Engineer: The target is a DUF3168 domain-containing protein from Methylobacteriaceae.

Target sequence: MIYAGIAALLRADQQLSAVVGDRVYFLDAEQLGDYPDIIQYPSSGAPAETIEGAAPPWTRRISIECRGTTYAEAHRVGEHVLRILNNRVGLADDENIQACRVVSDVPLADDTSSIKRRVLDFRITHSPA

Starting minibinder sequence: SGMTREELIKKIIKSLKNIEDAIEDIEEMPEKIRKTIDELLKGKDPEETIKKIKKYVRNIMLFVMDIKENAKEILELLEELQ

Computed backbone of the complex, before any changes:
């Protein structure tokens, strides 16, 4: 599954792991709240398994939400994610990534939340390894 | 209040660290902006180059908000210490 592949790449990086640990989640964080962390989800809101009937490779748009207690923290997590994933090719767990490109990078400035967010959307072309 | 004096002081130190981190990130932005302005002057993709400059300027604004929020936190915690 591509989300497991992305999580494996992110957790394998020493610089990012020093900041987020293993706090890379799919869809939602199960428990409150050690920050910084990363949440990944489909950009369209569709479940990861809604693409059916087509032969690989598949192309998806995936959101990587970098969360921190400050904007600087969310910014720095996002910089690590960009370094790891942008222009990435190769093996990621049980997936082969053929192309991975950031297509949107939006800081979420919401004064009503103590949690600061930077959302990176990647367009990913992948196939089973 | 519910916090000990030691807990209040630890939170103040944390907020000060957050301010220091925001300052470090702000300090990186002018060089990125200047390099990107140089690209714009050379006629490189003006629409994309302007987008980059806007992004760096927005980052400065967000880091200033970090400083403001954490300074307010320090003042509130100091009131609690009184």
């Amino acid at each position: 599954m591509i989300y497991a592949g992305i999580a494996a790449l992110l957790r394998a990086d020493q610089q990012l792991s020093a900041v987020v640990g293993d706090r890379v989640y799919f869809l939602d964080a199960e428990q409150l709240g050690d920050y910084p962390d990363i949440i990944q989800y489909p950009s369209s809101g569709a479940p990861a398994e809604t693409i059916e009937g087509a032969a690989p490779p598949w192309t998806r748009r995936i959101s990587i939400e970098c969360r921190g207690t400050t904007y600087a923290e969310a910014h720095r997590v996002g910089e690590h994610v960009l370094r790891i994933l942008n222009n990435r090719v190769g093996l990621a767990d049980d997936e082969n990534i053929q192309a991975c490109r950031v297509v949107s990078d939006v800081p979420l400035a919401d004064d009503t939340s103590s949690i600061k967010r930077r959302v990176l959307d990647f367009r990913i072309t992948h196939s089973p390894a | 209040s519910g916090m000990t004096r030691e807990e209040l002081i630890k939170k103040i130190i944390k907020s000060l660290k957050n301010i220091e981190d925001a300052i470090e990130d702000i300090e990186e932005m002018p060089e990125k902006i200047r390099k990107t302005i140089d690209e714009l002057l050379k006629g490189k993709d003006p629409e994309e180059t302007i987008k980059k400059i806007k992004k760096y300027v927005r980052n400065i604004m967000l880091f200033v908000m970090d400083i403001k929020e954490n300074a307010k936190e320090i003042l509130e915690l100091l009131e609690e210490l009184q």

Analyst: Every structure and binding change here is a computational prediction, not an experimental observation.

Engineer: Is the binder's Phe63→Tyr mutant predicted to bind worse than the starting design?

Analyst: Yes, worse. Phe63, on the binder's second helix, nestles against the target's Tyr71, Ala72 and His75. With tyrosine, the complex cannot be placed reliably. The added hydroxyl may lack room or a hydrogen-bonding partner there. The starting design remains the incumbent, the best so far.

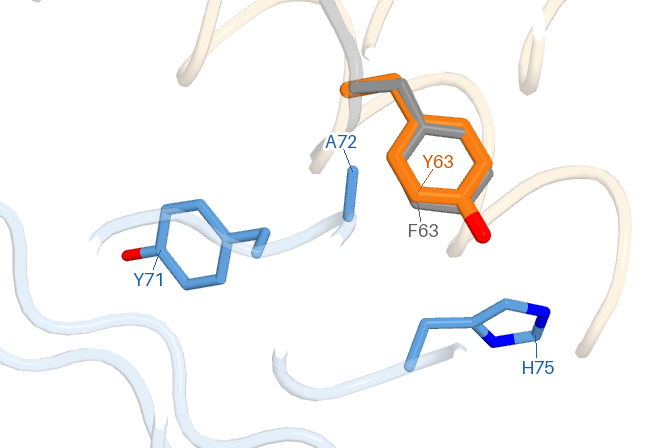
Phe63→Tyr beside the target's Tyr71, Ala72 and His75, with the old side chain gray, the new one orange and target residues blue. The close-ups each come from a single predicted structure, whose polar contacts are dashed; the text follows the consensus of the predictions, so the two can differ.

Engineer: Is Glu69→Ala a favourable substitution?

Analyst: It is predicted to be neutral, so the incumbent stays. Glu69, on the second helix, forms a salt bridge with the target's Lys116, whereas alanine makes no lasting contact. The bridge apparently adds little, perhaps because water solvates both charges about as well.

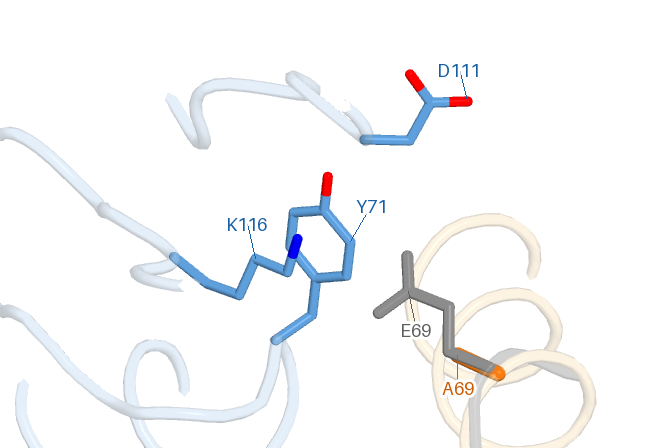
Glu69→Ala with the target's Tyr71, Asp111 and Lys116.

Engineer: Suppose the binder carries Ala22→Leu + Met65→Ile. What happens to binding?

Analyst: Predicted binding falls sharply, and the pair is dropped. Ala22, on the first helix, grazes the target's Ala72, while Met65, on the second, rests against its Tyr71. The mutant has no dependable docking arrangement. Leucine could crowd a small space, or branched isoleucine could fit poorly where flexible methionine lies, but their effects cannot be separated.

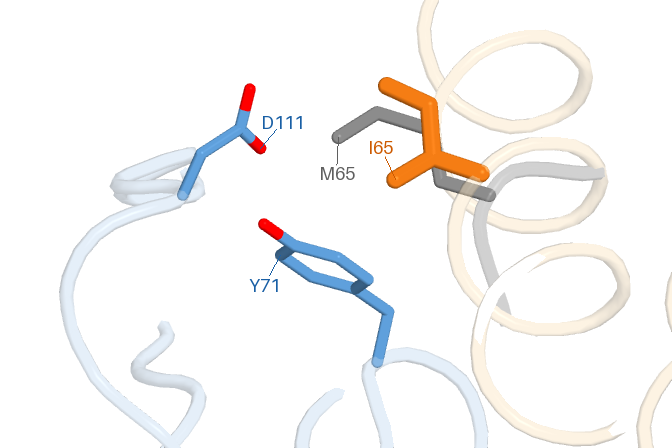
Met65→Ile laid onto the earlier design's pose, with the target's Tyr71 and Asp111.

Engineer: How does Asp21→Leu affect the thermodynamic favourability of binding?

Analyst: It is essentially unaffected in the model. Asp21, on the first helix, only brushes the target's Arg76, and leucine lies more fully against it. That extra contact brings no clear benefit, so the substitution is not kept.

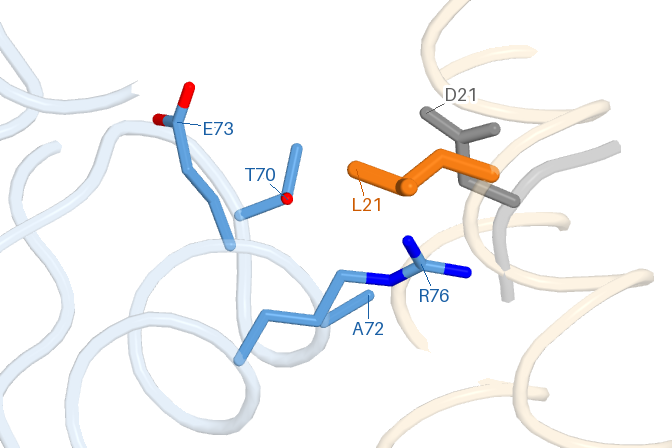
Asp21→Leu with the target's Thr70, Ala72, Glu73 and Arg76.

Engineer: Does Asp25→Val bind worse than the incumbent?

Analyst: No, it is predicted to bind better, and becomes the incumbent. Asp25, on the first helix, makes a salt bridge with the target's Arg76. Valine trades that for contact with Ala72 and His75 on the same target helix. Covering that surface with a compact nonpolar group seems worth more than the charge pair, especially as the binder's Glu24 also pairs with Arg76.

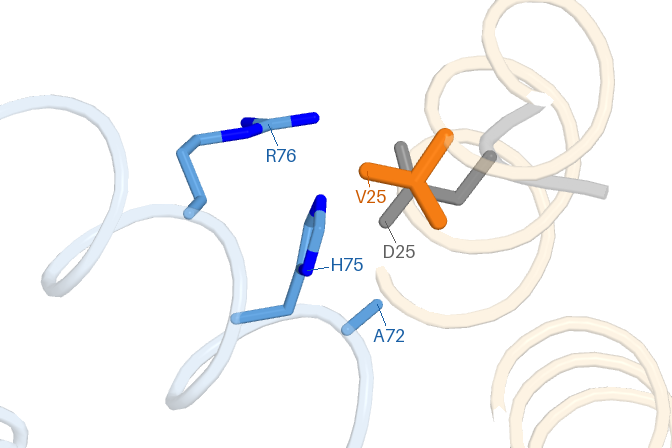
Asp25→Val with the target's Ala72, His75 and Arg76.

Engineer: Would Phe63→Asp favour binding?

Analyst: No, it is predicted to be strongly unfavourable and is set aside. The ring's contacts with the target's Tyr71, Ala72 and His75 give way to an uncertain binding mode. Aspartate removes nonpolar surface and puts a charge where shedding water is probably costly. Together with the tyrosine result, this suggests that the site prefers an entirely nonpolar ring.

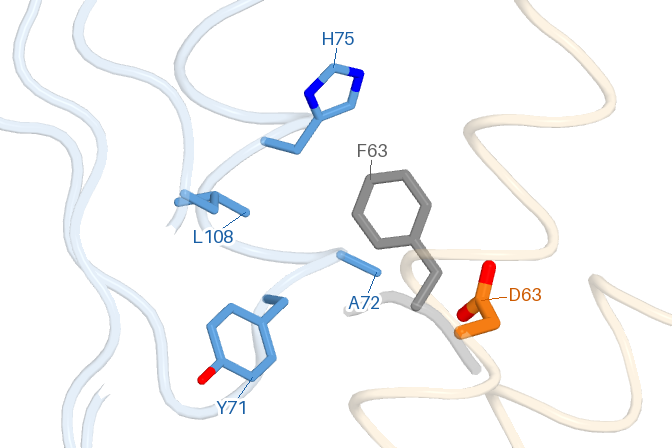
Phe63→Asp with the target's Tyr71, Ala72, His75 and Leu108.

Engineer: What happens to binding with Thr36→Ala + Asn59→Phe?

Analyst: Predicted binding increases, and both substitutions enter the incumbent. Position 36, on the first helix, has no persistent target contact either way. On the second helix, Asn59 just reaches the target's His75 and Leu108, whereas phenylalanine presses against His75, Pro107 and Arg118, spanning target helix and strands. The binder's Lys55 also settles against the target's Asp105. The ring is the likelier cause, since aromatics suit histidine, proline and arginine surfaces, but neither substitution appears alone.

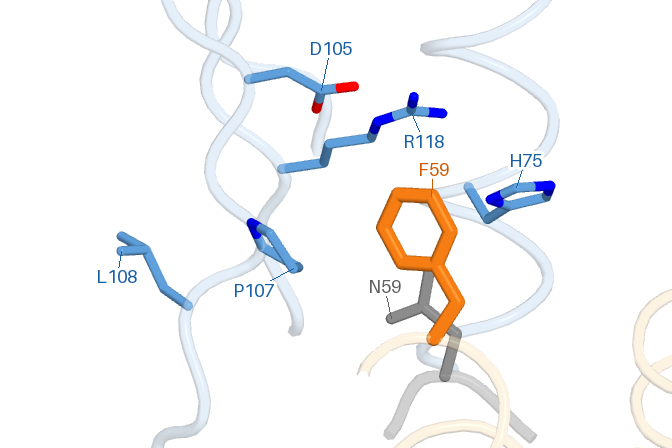
Asn59→Phe with the target's His75, Asp105, Pro107, Leu108 and Arg118.

Engineer: What does Leu62→Val do to the favourability of binding?

Analyst: It goes down in the prediction, so leucine stays. From the second helix, Leu62 touches the target's Tyr71, Pro107 and Ala109. The shorter valine keeps the first two but loses Ala109. It probably underfills the site, and it is also less at home in a helix.

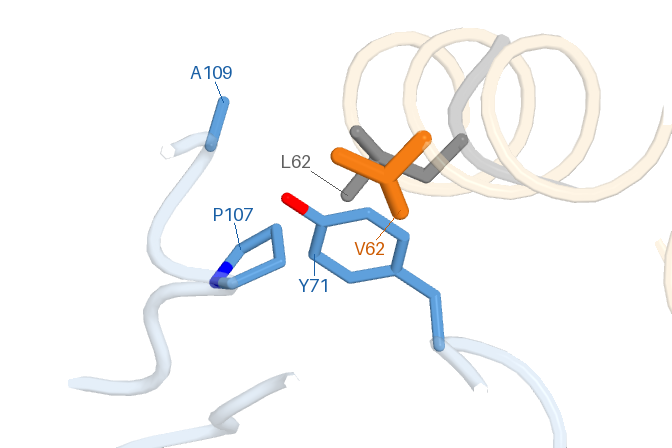
Leu62→Val with the target's Tyr71, Pro107 and Ala109.

Engineer: Is Asn70→His a worse binder than the incumbent?

Analyst: Yes, far worse by prediction, and it is discarded. The binder's Asn70, on the second helix, makes only glancing contact with the target's Thr70. With histidine, no trustworthy arrangement of the complex emerges. The ring may be too bulky beside that target loop, though so light a contact does not explain so large a loss.

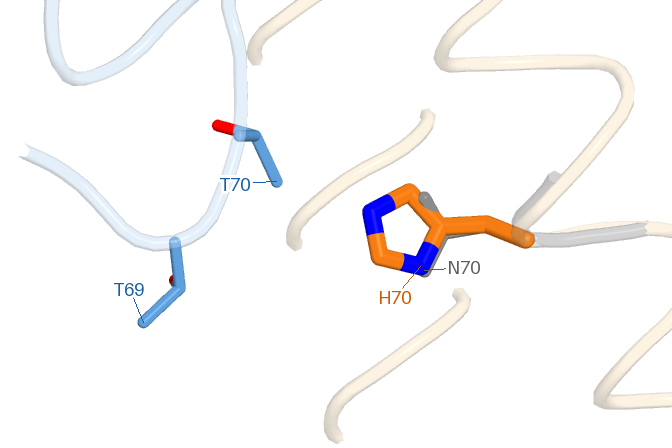
Asn70→His laid onto the earlier design's pose, with the target's Thr69 and Thr70.

Engineer: Is Val25→Ile + Phe59→Met a favourable change?

Analyst: No, the computed effect is very unfavourable, and the incumbent holds. Val25 by now touches the target's Ala72, His75 and Arg76, while isoleucine retains only the first two. Methionine gives up Phe59's contacts with the target's Pro107 and Arg118 and merely skims His75. The binder's Glu28 also loses its salt bridge to Arg76, and its Lys55 no longer nestles against Asp105. Losing the broad ring plausibly matters, but either substitution could contribute.

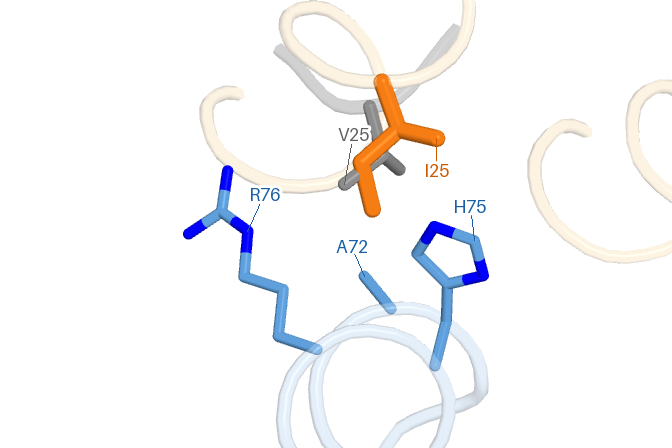
Val25→Ile with the target's Ala72, His75 and Arg76.

Engineer: If Leu62→Arg goes in, what happens to binding?

Analyst: It is predicted to decrease greatly, so the substitution goes no further. Leucine's fit among the target's Tyr71, Pro107 and Ala109 is replaced by an unresolved binding mode. That patch is largely nonpolar and probably cannot accommodate a long, charged side chain.

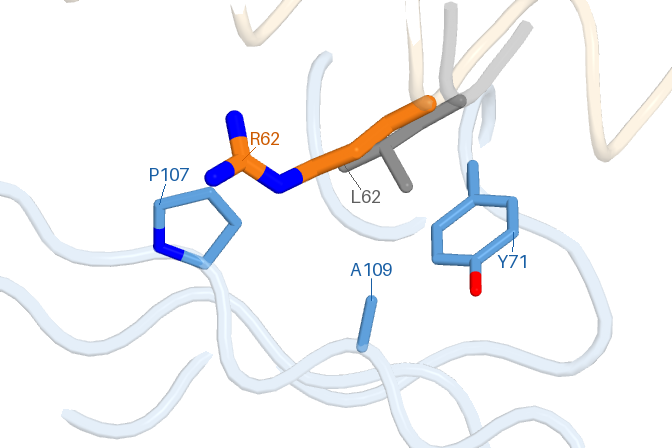
Leu62→Arg with the target's Tyr71, Pro107 and Ala109.

Engineer: How is the favourability of binding affected by Asp66→Thr?

Analyst: It drops steeply in the model, and aspartate is retained. Asp66, on the second helix, sits against the target's Thr70 and Tyr71 and hydrogen-bonds to the backbone of Tyr71 and Ala72. Those residues begin a helix, where exposed backbone NH groups welcome a negative charge. The threonine mutant cannot be docked with assurance, probably because a neutral hydroxyl cannot replace that carboxylate cap.

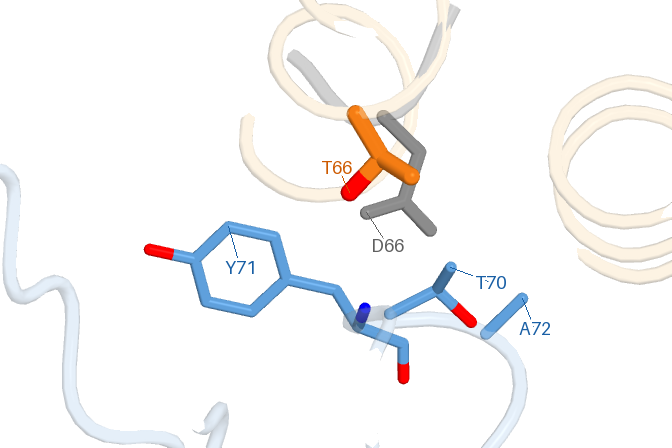
Asp66→Thr laid onto the earlier design's pose, with the target's Thr70, Tyr71 and Ala72.

Engineer: Is the Phe59→Tyr mutant worse at binding than the incumbent?

Analyst: Yes, it is predicted to be worse, so phenylalanine remains. Tyrosine preserves the contacts with the target's His75, Pro107 and Arg118 and adds hydrogen bonds to Asp105 and Arg118. The contacts alone don't explain the loss. Possibly the new bonds fail to repay the cost of stripping water from the polar groups.

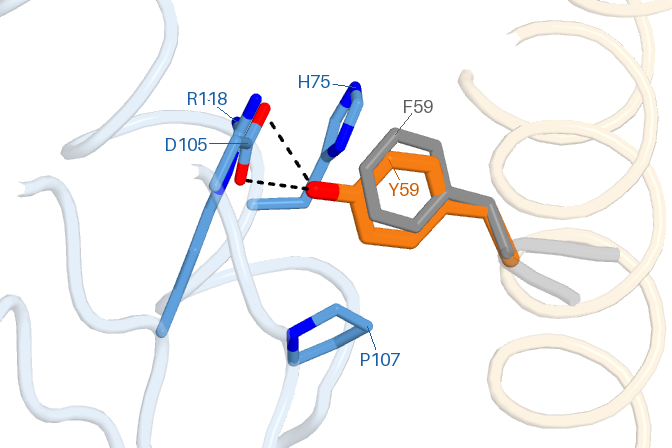
Phe59→Tyr with the target's His75, Asp105, Pro107 and Arg118.

Engineer: Does Lys55→Leu count as favourable?

Analyst: Yes, it is predicted to be favourable, and this mutant becomes the incumbent. Lys55, on the second helix, forms a salt bridge with the target's Asp105 but also lies near its positive Arg118. Leucine removes both attraction and repulsion, and rests against Asp105 and Pro107. The binder's Arg58 also gains contact with Pro107, and its Lys32 pairs with the target's Glu79. Nonpolar coverage of these strands appears preferable to a charge with mixed neighbours.

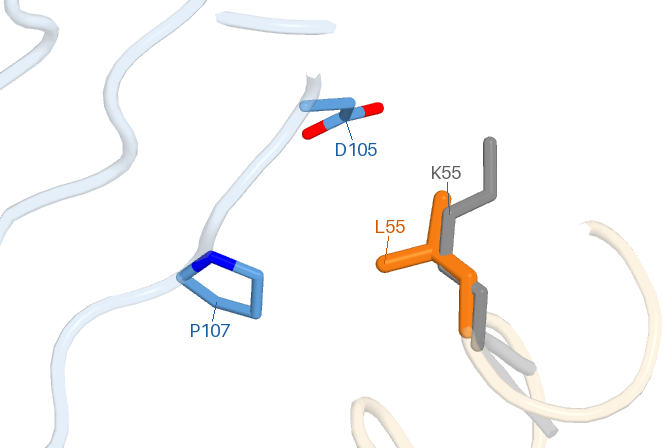
Lys55→Leu with the target's Asp105 and Pro107.

Engineer: What becomes of binding with Leu62→Trp?

Analyst: Predicted binding decreases heavily, and the incumbent is unchanged. Tryptophan keeps the target's Tyr71 and Pro107, loses Ala109, and reaches Ala74, His75, Leu108, Arg117 and Arg118, with a hydrogen bond to the Leu108 backbone. Meanwhile, the binder's Lys32 and Arg58 lose their new contacts. The large ring may wedge in and shift the rest of the interface. Given the valine and arginine results, this site seems to need leucine's size as well as its nonpolar character.

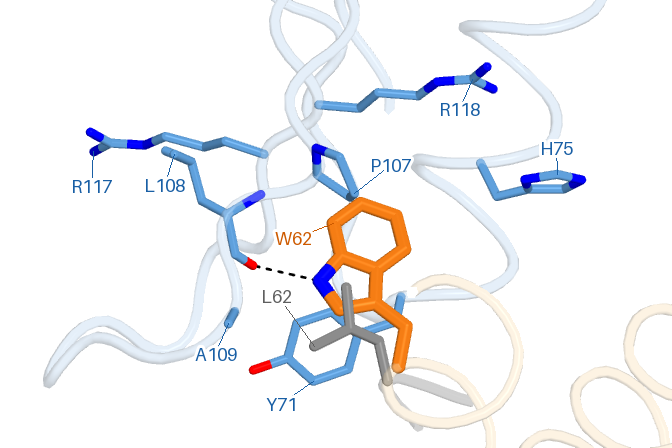
Leu62→Trp with the target's Tyr71, His75, Pro107, Leu108, Ala109, Arg117 and Arg118.

Engineer: Does Ile26→Thr move the favourability of binding up or down?

Analyst: The computed favourability hardly moves, and the substitution is not adopted. Neither side chain at this first-helix position engages the target consistently. The salt bridge from the binder's Lys32 to the target's Glu79 disappears, suggesting that it contributes little.

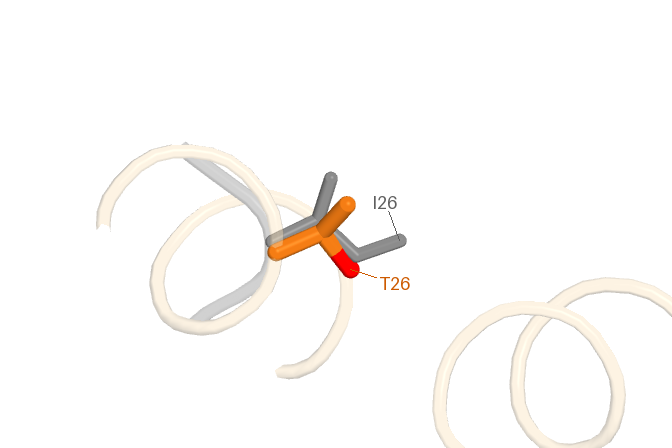
Ile26→Thr, with no target residue close enough to draw.

Engineer: Does Met3→Leu + Met29→Asp bind worse than the incumbent?

Analyst: Yes, worse according to the prediction, so neither is carried forward. Position 3, in a loop near the binder's start, has no regular target contact before or after. At position 29, on the first helix, methionine and aspartate alike only graze the target's His75. These contacts don't account for the loss. Aspartate might destabilize the helix, but the pair leaves the cause open.

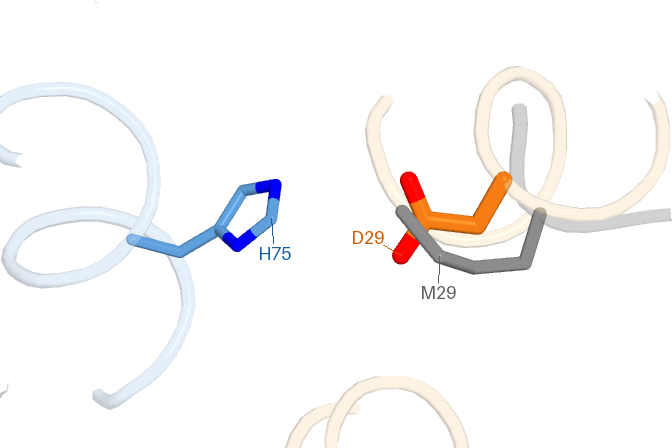
Met29→Asp with the target's His75.

Engineer: Is Ile37→Ala favourable for binding?

Analyst: It is predicted to be neither favourable nor harmful, and the incumbent stays. Neither isoleucine nor alanine at this first-helix position maintains contact with the target, consistent with the lack of effect.

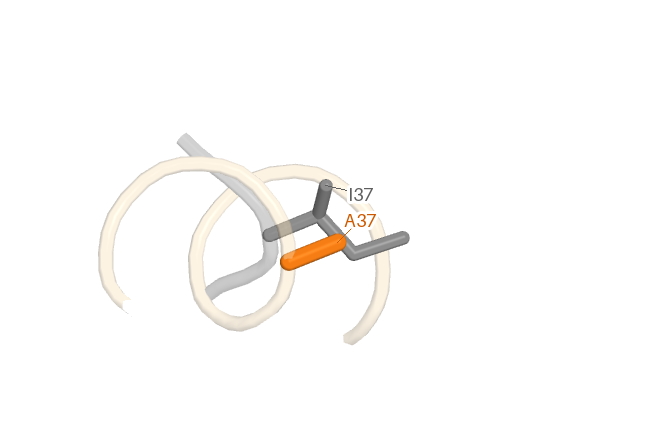
Ile37→Ala, with no target residue close enough to draw.

Engineer: Which design comes out best overall?

Analyst: The one carrying Asp25→Val + Thr36→Ala + Lys55→Leu + Asn59→Phe. It is predicted to bind far better than the start, with a confidently modelled interface.

Final sequence: SGMTREELIKKIIKSLKNIEDAIEVIEEMPEKIRKAIDELLKGKDPEETIKKIKLYVRFIMLFVMDIKENAKEILELLEELQ

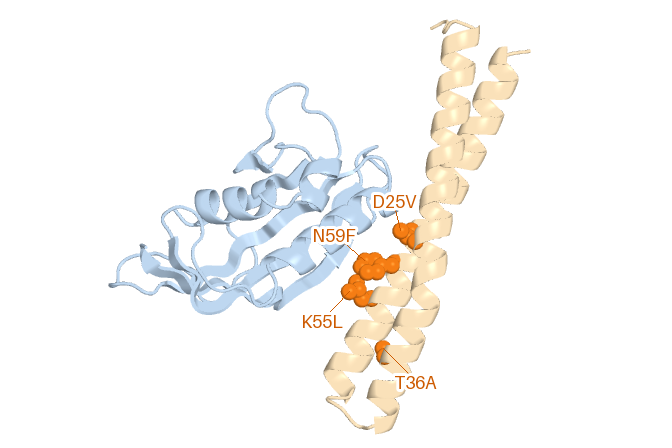
The whole final complex, with the target pale blue, the binder pale orange and side chains that differ from the start as orange spheres.

Engineer: What does this target want from a binder?

Analyst: The predictions favour closely fitted nonpolar side chains alongside a polar anchor. On the binder's second helix, Phe63 covers the target's Tyr71, Ala72 and His75, and Leu62 fits among Tyr71, Pro107 and Ala109. Phe59 and Leu55 extend that surface across Pro107 towards Arg118 and Asp105. Asp66 supplies the anchor, a carboxylate capping the target helix at Tyr71 and Ala72. On the first helix, compact, nonpolar Val25 is preferred to aspartate.

The binder's salt bridges from Glu69 and Lys32 look dispensable, and the substitutions at 21, 26 and 37 make little predicted difference. The predictions argue against tyrosine at 59 or 63, aspartate at 63, a smaller, bulkier or charged residue at 62, threonine at 66 and histidine at 70. Ala22, Met29 and Met65 merit caution, although they change only within pairs. Throughout, suitable size and chemistry appear to matter more than simply adding contacts.